Student: The target is a toxin from Acidobacteriota.

Target sequence: MRTIKVAATATEDLQEIWAYVAQHDTQAANKLIKEITGKFALLRDFPQTGREQYKLLVNLRSFAVKDYLIFYQPFADRIEILRVLHGSRDIESIFDSFLDSL

Starting minibinder: MSYPEVFQELVDKIAEKVKTPEVQELAREAREAVEERRRRGPSSERQARINALKERAIGILEGGVQLSEEDAERLEGLKIFIVQ

Predicted structure:
Amino acid sequence: MRTIKVAATATEDLQEIWAYVAQHDTQAANKLIKEITGKFALLRDFPQTGREQYKLLVNLRSFAVKDYLIFYQPFADRIEILRVLHGSRDIESIFDSFLDSL
Amino acid sequence: MSYPEVFQELVDKIAEKVKTPEVQELAREAREAVEERRRRGPSSERQARINALKERAIGILEGGVQLSEEDAERLEGLKIFIVQ
């Protein structure tokens, strides 16, 4: 039915998160990444679960997992995971730079 | 330490234990791929290069190389990202 596409930028976000946590606790880093990525199927199957983020990008939604936000766009045939960002970061600024680089 | 540097460090540890030309070449290629990504930034092409090297490293390790528990956890972390 619907597939999951993980953008390279989201993979890089996840890797950065992993490396940050793994500096002191690799098992916790593994668990965190699995918990975050484990939500992708939920968002594929129930794409309206996330919060609308029209101010950042049309058709963008976010979903919170612990201190992180999964940013995704739902489509009829797939969801696209665009970014995974810590909630304390300047999300608006990051998305302005991200969109300019597209 | 960045994620690609963790991969490079694990491969270097394997190369200290396994002196075959295959493993020594893998370690050289991993250093080059990580340095290229550091210098030029991430891209789908550079990530695909690193993923292919990870698959080769995993194959060698499953052929009988012993890792500490901490390095085994690092390996599991690296595997999480191969399918993405």

Tutor: Every structure and binding outcome here comes from prediction, and nothing is measured.

Student: What does the binder mutation P42A do?

Tutor: P42 lies in a loop, against the target's E12. The mutant outperforms the start in silico and becomes the best design so far. Alanine keeps that contact, and the binder's Q47 gains a hydrogen bond to the target's Q15. Removing the rigid proline may let the loop and the following helix settle more comfortably.

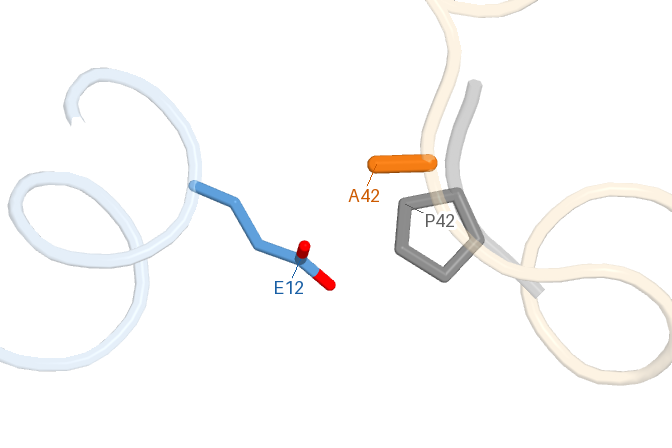
P42A beside the target's E12, with the old side chain gray, the new one orange and target residues blue. Dashes in these pictures mark polar contacts in a single prediction; some don't hold up in repeat predictions, and the text doesn't count them.

Student: What about R37I with R74P?

Tutor: R37, in helix 2, hydrogen-bonds to the target's Q15, while R74, in helix 4, grazes the target's W18 and T26. The pair brings a large predicted loss, and the binder can no longer be placed reliably. Isoleucine cannot make that side-chain bond, and proline may distort the helix, so either could be responsible.

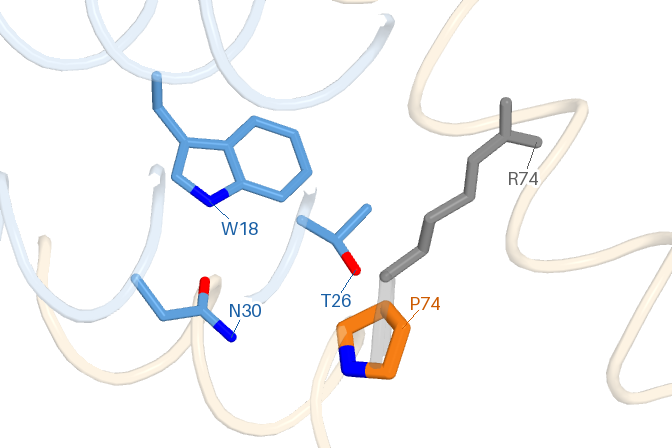
R74P with the target's W18, T26 and N30.

Student: And S44N together with E73D?

Tutor: S44, in helix 3, brushes the target's A8. E73, in helix 4, rests against the target's T26 and Q27 and hydrogen-bonds to its N30, including through the backbone. Predicted affinity rises, and both mutations are carried forward.

N44 lightly touches the target's A7 and A8. D73 retains the packing and backbone bond but trades the other N30 bond for one to Q27. The binder's E70 also gains a hydrogen bond to the target's T26, and its E76 a salt bridge to the target's K34. This polar network may help, though neither mutation can be credited alone.

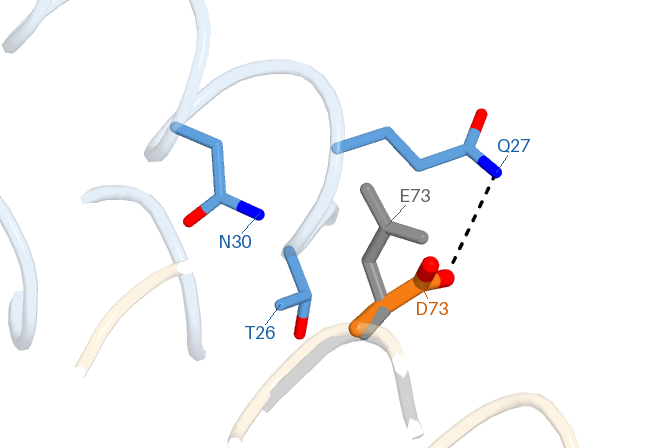
E73D with the target's T26, Q27 and N30.

Student: How does Y3T with E76M fare?

Tutor: Y3, in helix 1, lies against the target's Q15 and W18, and E76, in helix 4, makes that salt bridge. This mutant ranks far worse than the best design so far, with no trustworthy bound arrangement. Threonine lacks the broad aromatic ring and methionine lacks the charge, and either loss could matter.

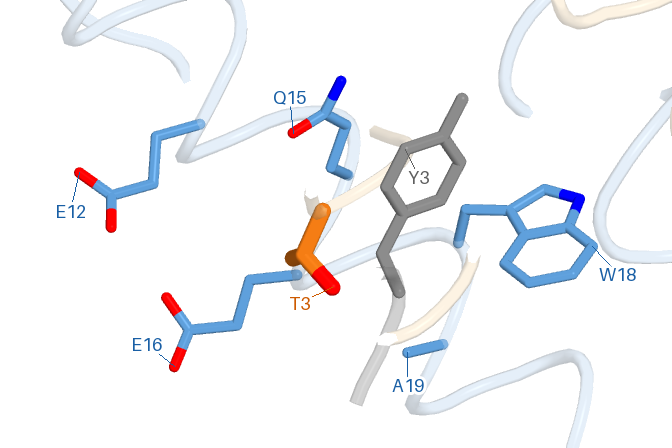
Y3T laid onto the earlier design's pose, with target residues including Q15 and W18.

Student: What if R74L is the only mutation?

Tutor: R74 has just its glancing contact with the target's W18 and T26. The change is predicted to impair binding severely. Leucine still grazes both, and the binder's E76 now meets the target's N30. However, the binder's A42, Q47 and E70 lose their contacts with the target's E12, Q15 and T26, respectively. Arginine may help hold the whole binder in position, which would also fit the result with proline.

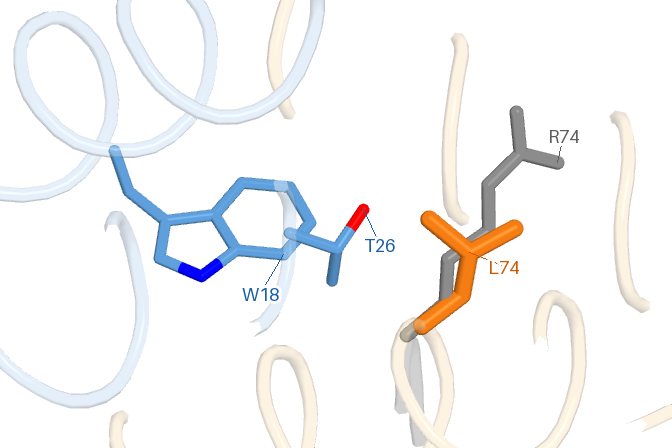
R74L with the target's W18 and T26.

Student: What happens with V83P?

Tutor: V83 sits in the binder's tail, without lasting contact with the target. There is a predicted gain, so this becomes the best design so far. Proline makes no steady contact either, but the binder's G77 gains a backbone hydrogen bond to the target's N30. A stiffer tail might steady the end of helix 4.

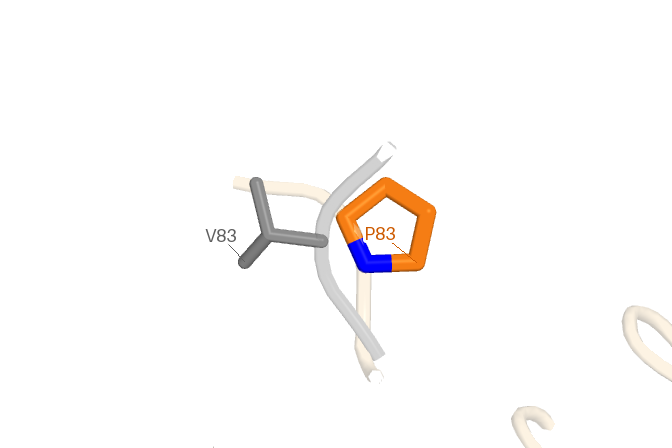
V83P, with no target residue close enough to draw.

Student: How about A42K?

Tutor: A42 rests against the target's E12. The mutant underperforms badly in silico. Lysine keeps the contact and adds a salt bridge to E12, but the binder's R37 and Q47 lose their hydrogen bonds to the target's Q15, and its E70 loses the one to the target's T26. Accommodating the long side chain probably shifts the binder, costing more than the charge pair returns.

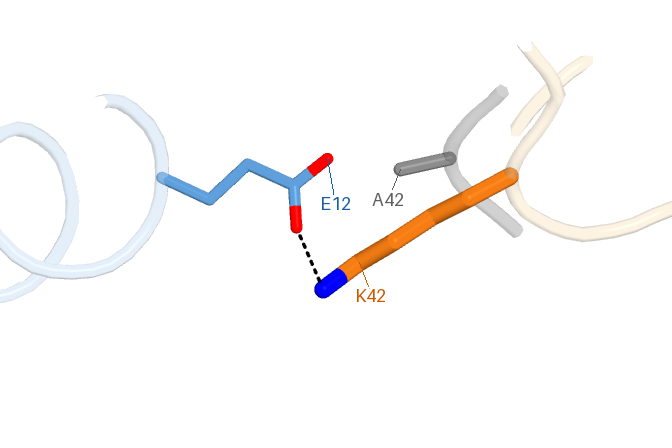
A42K beside the target's E12, with the old binder laid onto the new pose.

Student: What does M1I do?

Tutor: The binder's first residue skims the target's A19 and Q23. Predicted affinity falls. Isoleucine skims the same residues, so the contacts leave this loss unexplained.

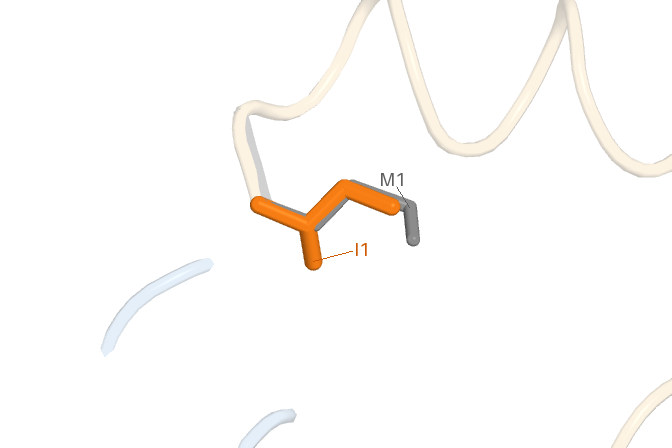
M1I, with no target residue near enough to show.

Student: And N44F?

Tutor: N44 is at the edge of the interface, just touching the target's A8. The result is a large predicted loss. Phenylalanine finds no consistent partner on the target. It may leave a nonpolar ring exposed, though losing so light a contact hardly explains the size of the drop.

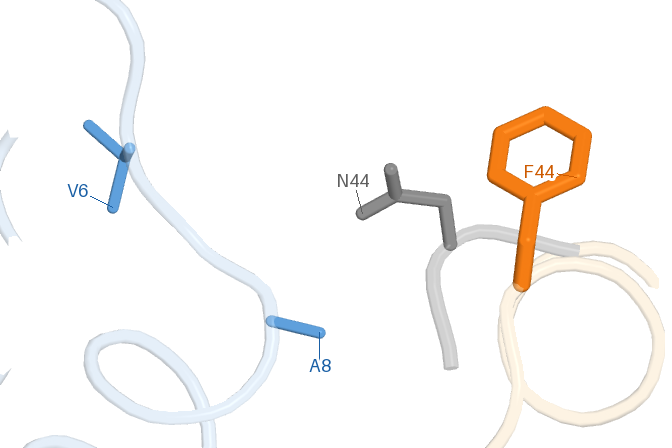
N44F with the target's V6 and A8.

Student: What comes of K54I?

Tutor: K54, in helix 3, has no persistent contact with the target. The mutant ranks better and is now the best design so far. Isoleucine has none either, and the backbone bond between the binder's G77 and the target's N30 disappears, so that bond seems dispensable. The contacts don't explain the gain, which might come from packing within the binder.

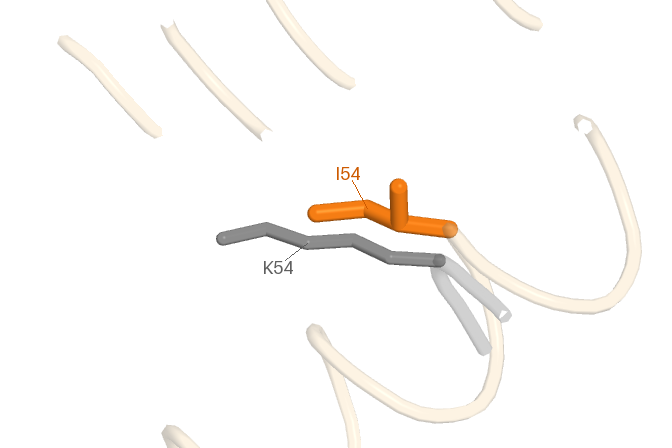
K54I, with no target residue within drawing range.

Student: What about E5D with D73E?

Tutor: E5, in helix 1, doesn't steadily engage the target. D73 lies against the target's T26 and Q27, with hydrogen bonds to Q27 and, through the backbone, N30. Predicted affinity is essentially unchanged, and neither mutation is kept. D5 also stays unengaged. E73 swaps the Q27 bond for another to N30, and the binder's E76 loses its salt bridge to the target's K34. The effects may be small, or may cancel.

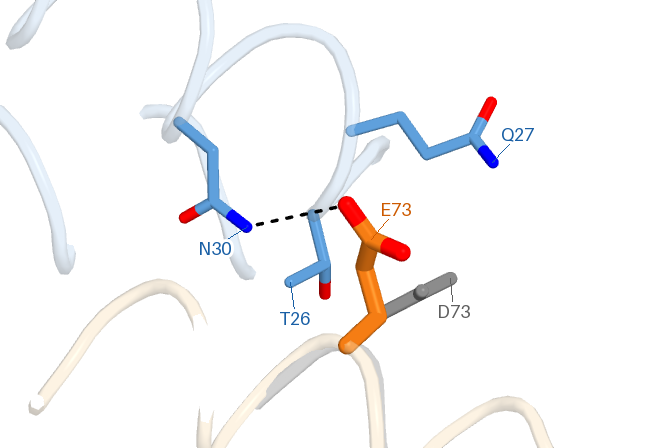
D73E, made alongside E5D, with the target's T26, Q27 and N30.

Student: And D73E alone?

Tutor: Starting from the same D73 contacts, this ranks about level with the best design so far, so aspartate stays. The same bond swap occurs, and the salt bridge again disappears. Either acid seems to suit this polar patch, and E5D appears to matter little. It also cautions against crediting E73D alone for the earlier gain.

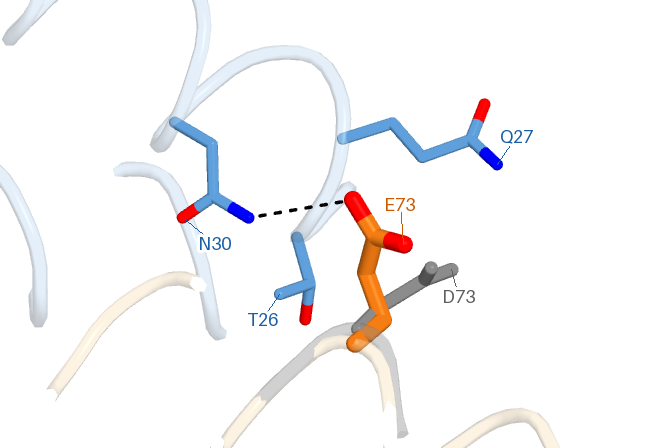
D73E alone, with the target's T26, Q27 and N30.

Student: What does L78Q do?

Tutor: L78 belongs to helix 4 but makes no regular contact with the target. Predicted affinity falls sharply, and no dependable binding pose emerges. Leucine may pack within the binder and support this helix, a job that polar glutamine would do poorly.

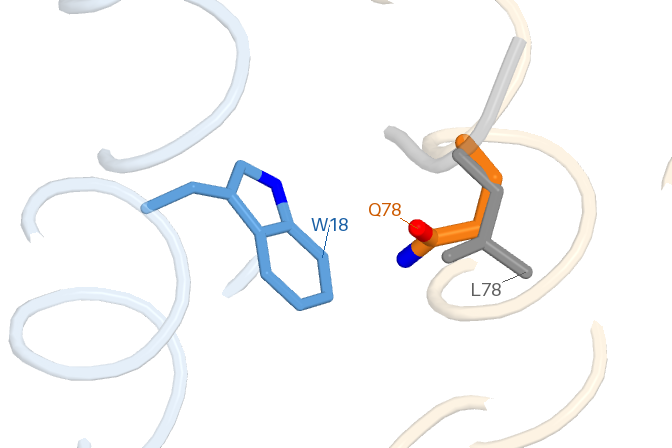
L78Q with the target's W18.

Student: How does A52G compare?

Tutor: A52, in helix 3, has no stable partner on the target. There is no clear predicted gain or loss, and alanine is retained. Glycine gains no partner either. It often weakens helices, but this position seems to tolerate it.

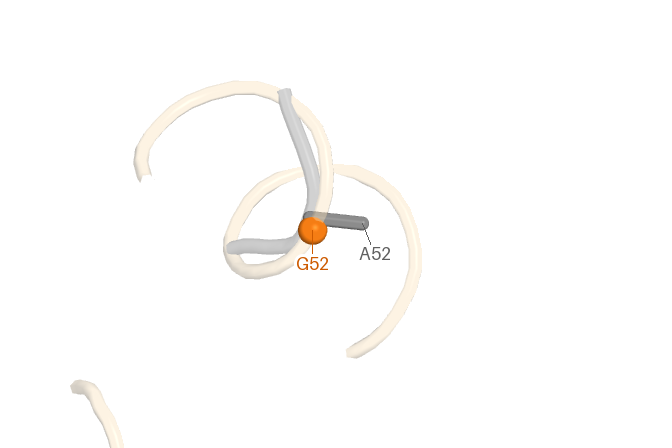
A52G, with no target residue close enough to appear.

Student: What about E76L?

Tutor: In the best design so far, E76 forms the salt bridge with the target's K34. The mutant ranks far worse. Leucine makes no lasting contact, and the binder's D73 loses its hold on the target's Q27 and its backbone bond to the target's N30, while the binder's L78 now meets the target's W18.

Since D73E loses the salt bridge without a predicted penalty, the likelier cause is a shift of helix 4 when a nonpolar residue faces this polar patch. That would also fit the mutant containing E76M.

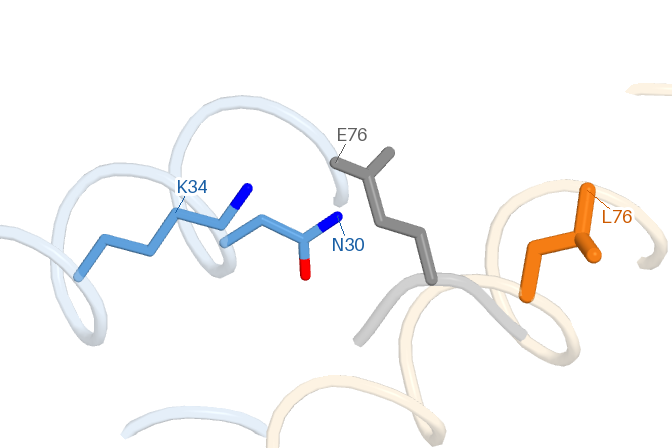
E76L with the target's N30 and K34.

Student: What happens with N44Y?

Tutor: N44 has only its slight contact with the target's A8. The mutant performs about the same in silico, so asparagine stays. Tyrosine settles against the target's A7 and A8 and hydrogen-bonds to the backbone of the target's V6. Its hydroxyl may anchor the ring in a way phenylalanine cannot, although the added contacts bring no clear advantage.

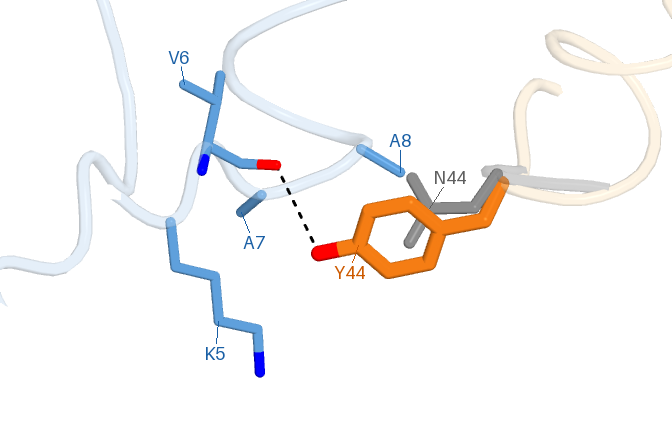
N44Y with the target's K5, V6, A7 and A8.

Student: And I60L with D73E?

Tutor: I60, in helix 3, has no sustained target contact, while D73 meets the target's T26, Q27 and N30 as before. The pair is predicted to impair binding and is not kept. L60 remains unengaged, and E73 repeats its bond swap, with the E76 salt bridge lost again. Because D73E alone is neutral, I60L is the likely cause, perhaps through altered packing inside the binder.

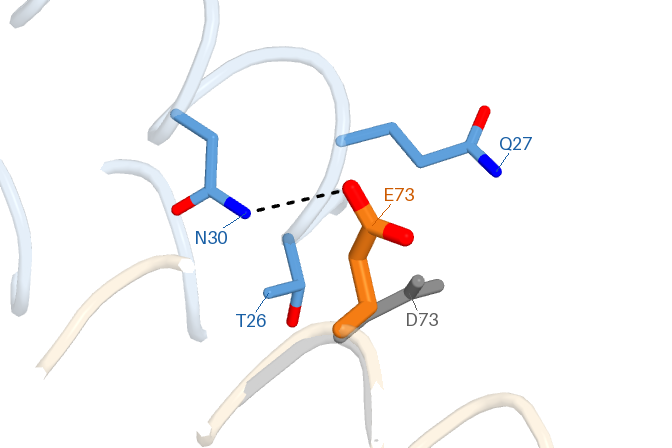
D73E, made alongside I60L, with the target's T26, Q27 and N30.

Student: Which design is best overall?

Tutor: The one carrying P42A, S44N, K54I, E73D and V83P. It ranks far better than the start, with a confidently predicted interface.

Final sequence: MSYPEVFQELVDKIAEKVKTPEVQELAREAREAVEERRRRGASNERQARINALIERAIGILEGGVQLSEEDADRLEGLKIFIPQ

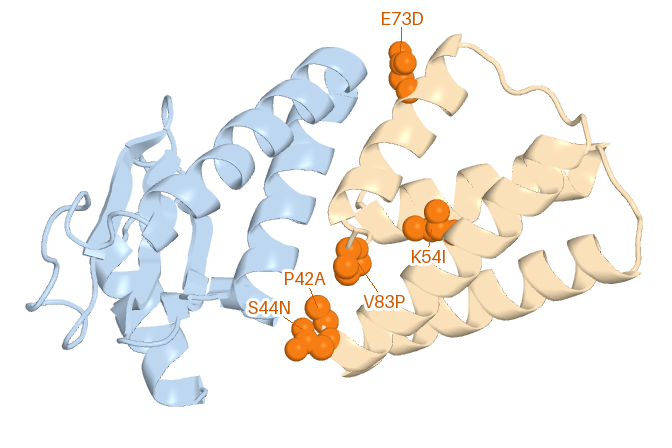
The final complex, with the target pale blue, the binder pale orange and side chains that differ from the start as orange spheres.

Student: What does this target want from a binder?

Tutor: The predictions favor aromatic and nonpolar side chains against its helical surface. The binder's Y3, V6 and F81 gather around the target's W18, with F81 also reaching L14, Q15 and I33, and the binder's I80 lies against the target's N30, I33 and K34. That evidence is mostly structural, since none of these binder residues is mutated alone.

Around them, the predictions favor polar partners: the binder's R37 and Q47 for the target's Q15, E70 for its T26, either acid at 73 for its T26, Q27 and N30, and E76 near its K34. Small alanine suits binder position 42, and asparagine or tyrosine suits 44. Proline at 83 and isoleucine at 54 are favored without steady target contact.

The changes to avoid in the binder are lysine at 42, phenylalanine at 44, a nonpolar replacement for R74 or E76, and a polar one for L78. M1 and probably I60 are also better left alone. Here, a new contact counts for little in the predictions if it comes at the expense of the surrounding interface.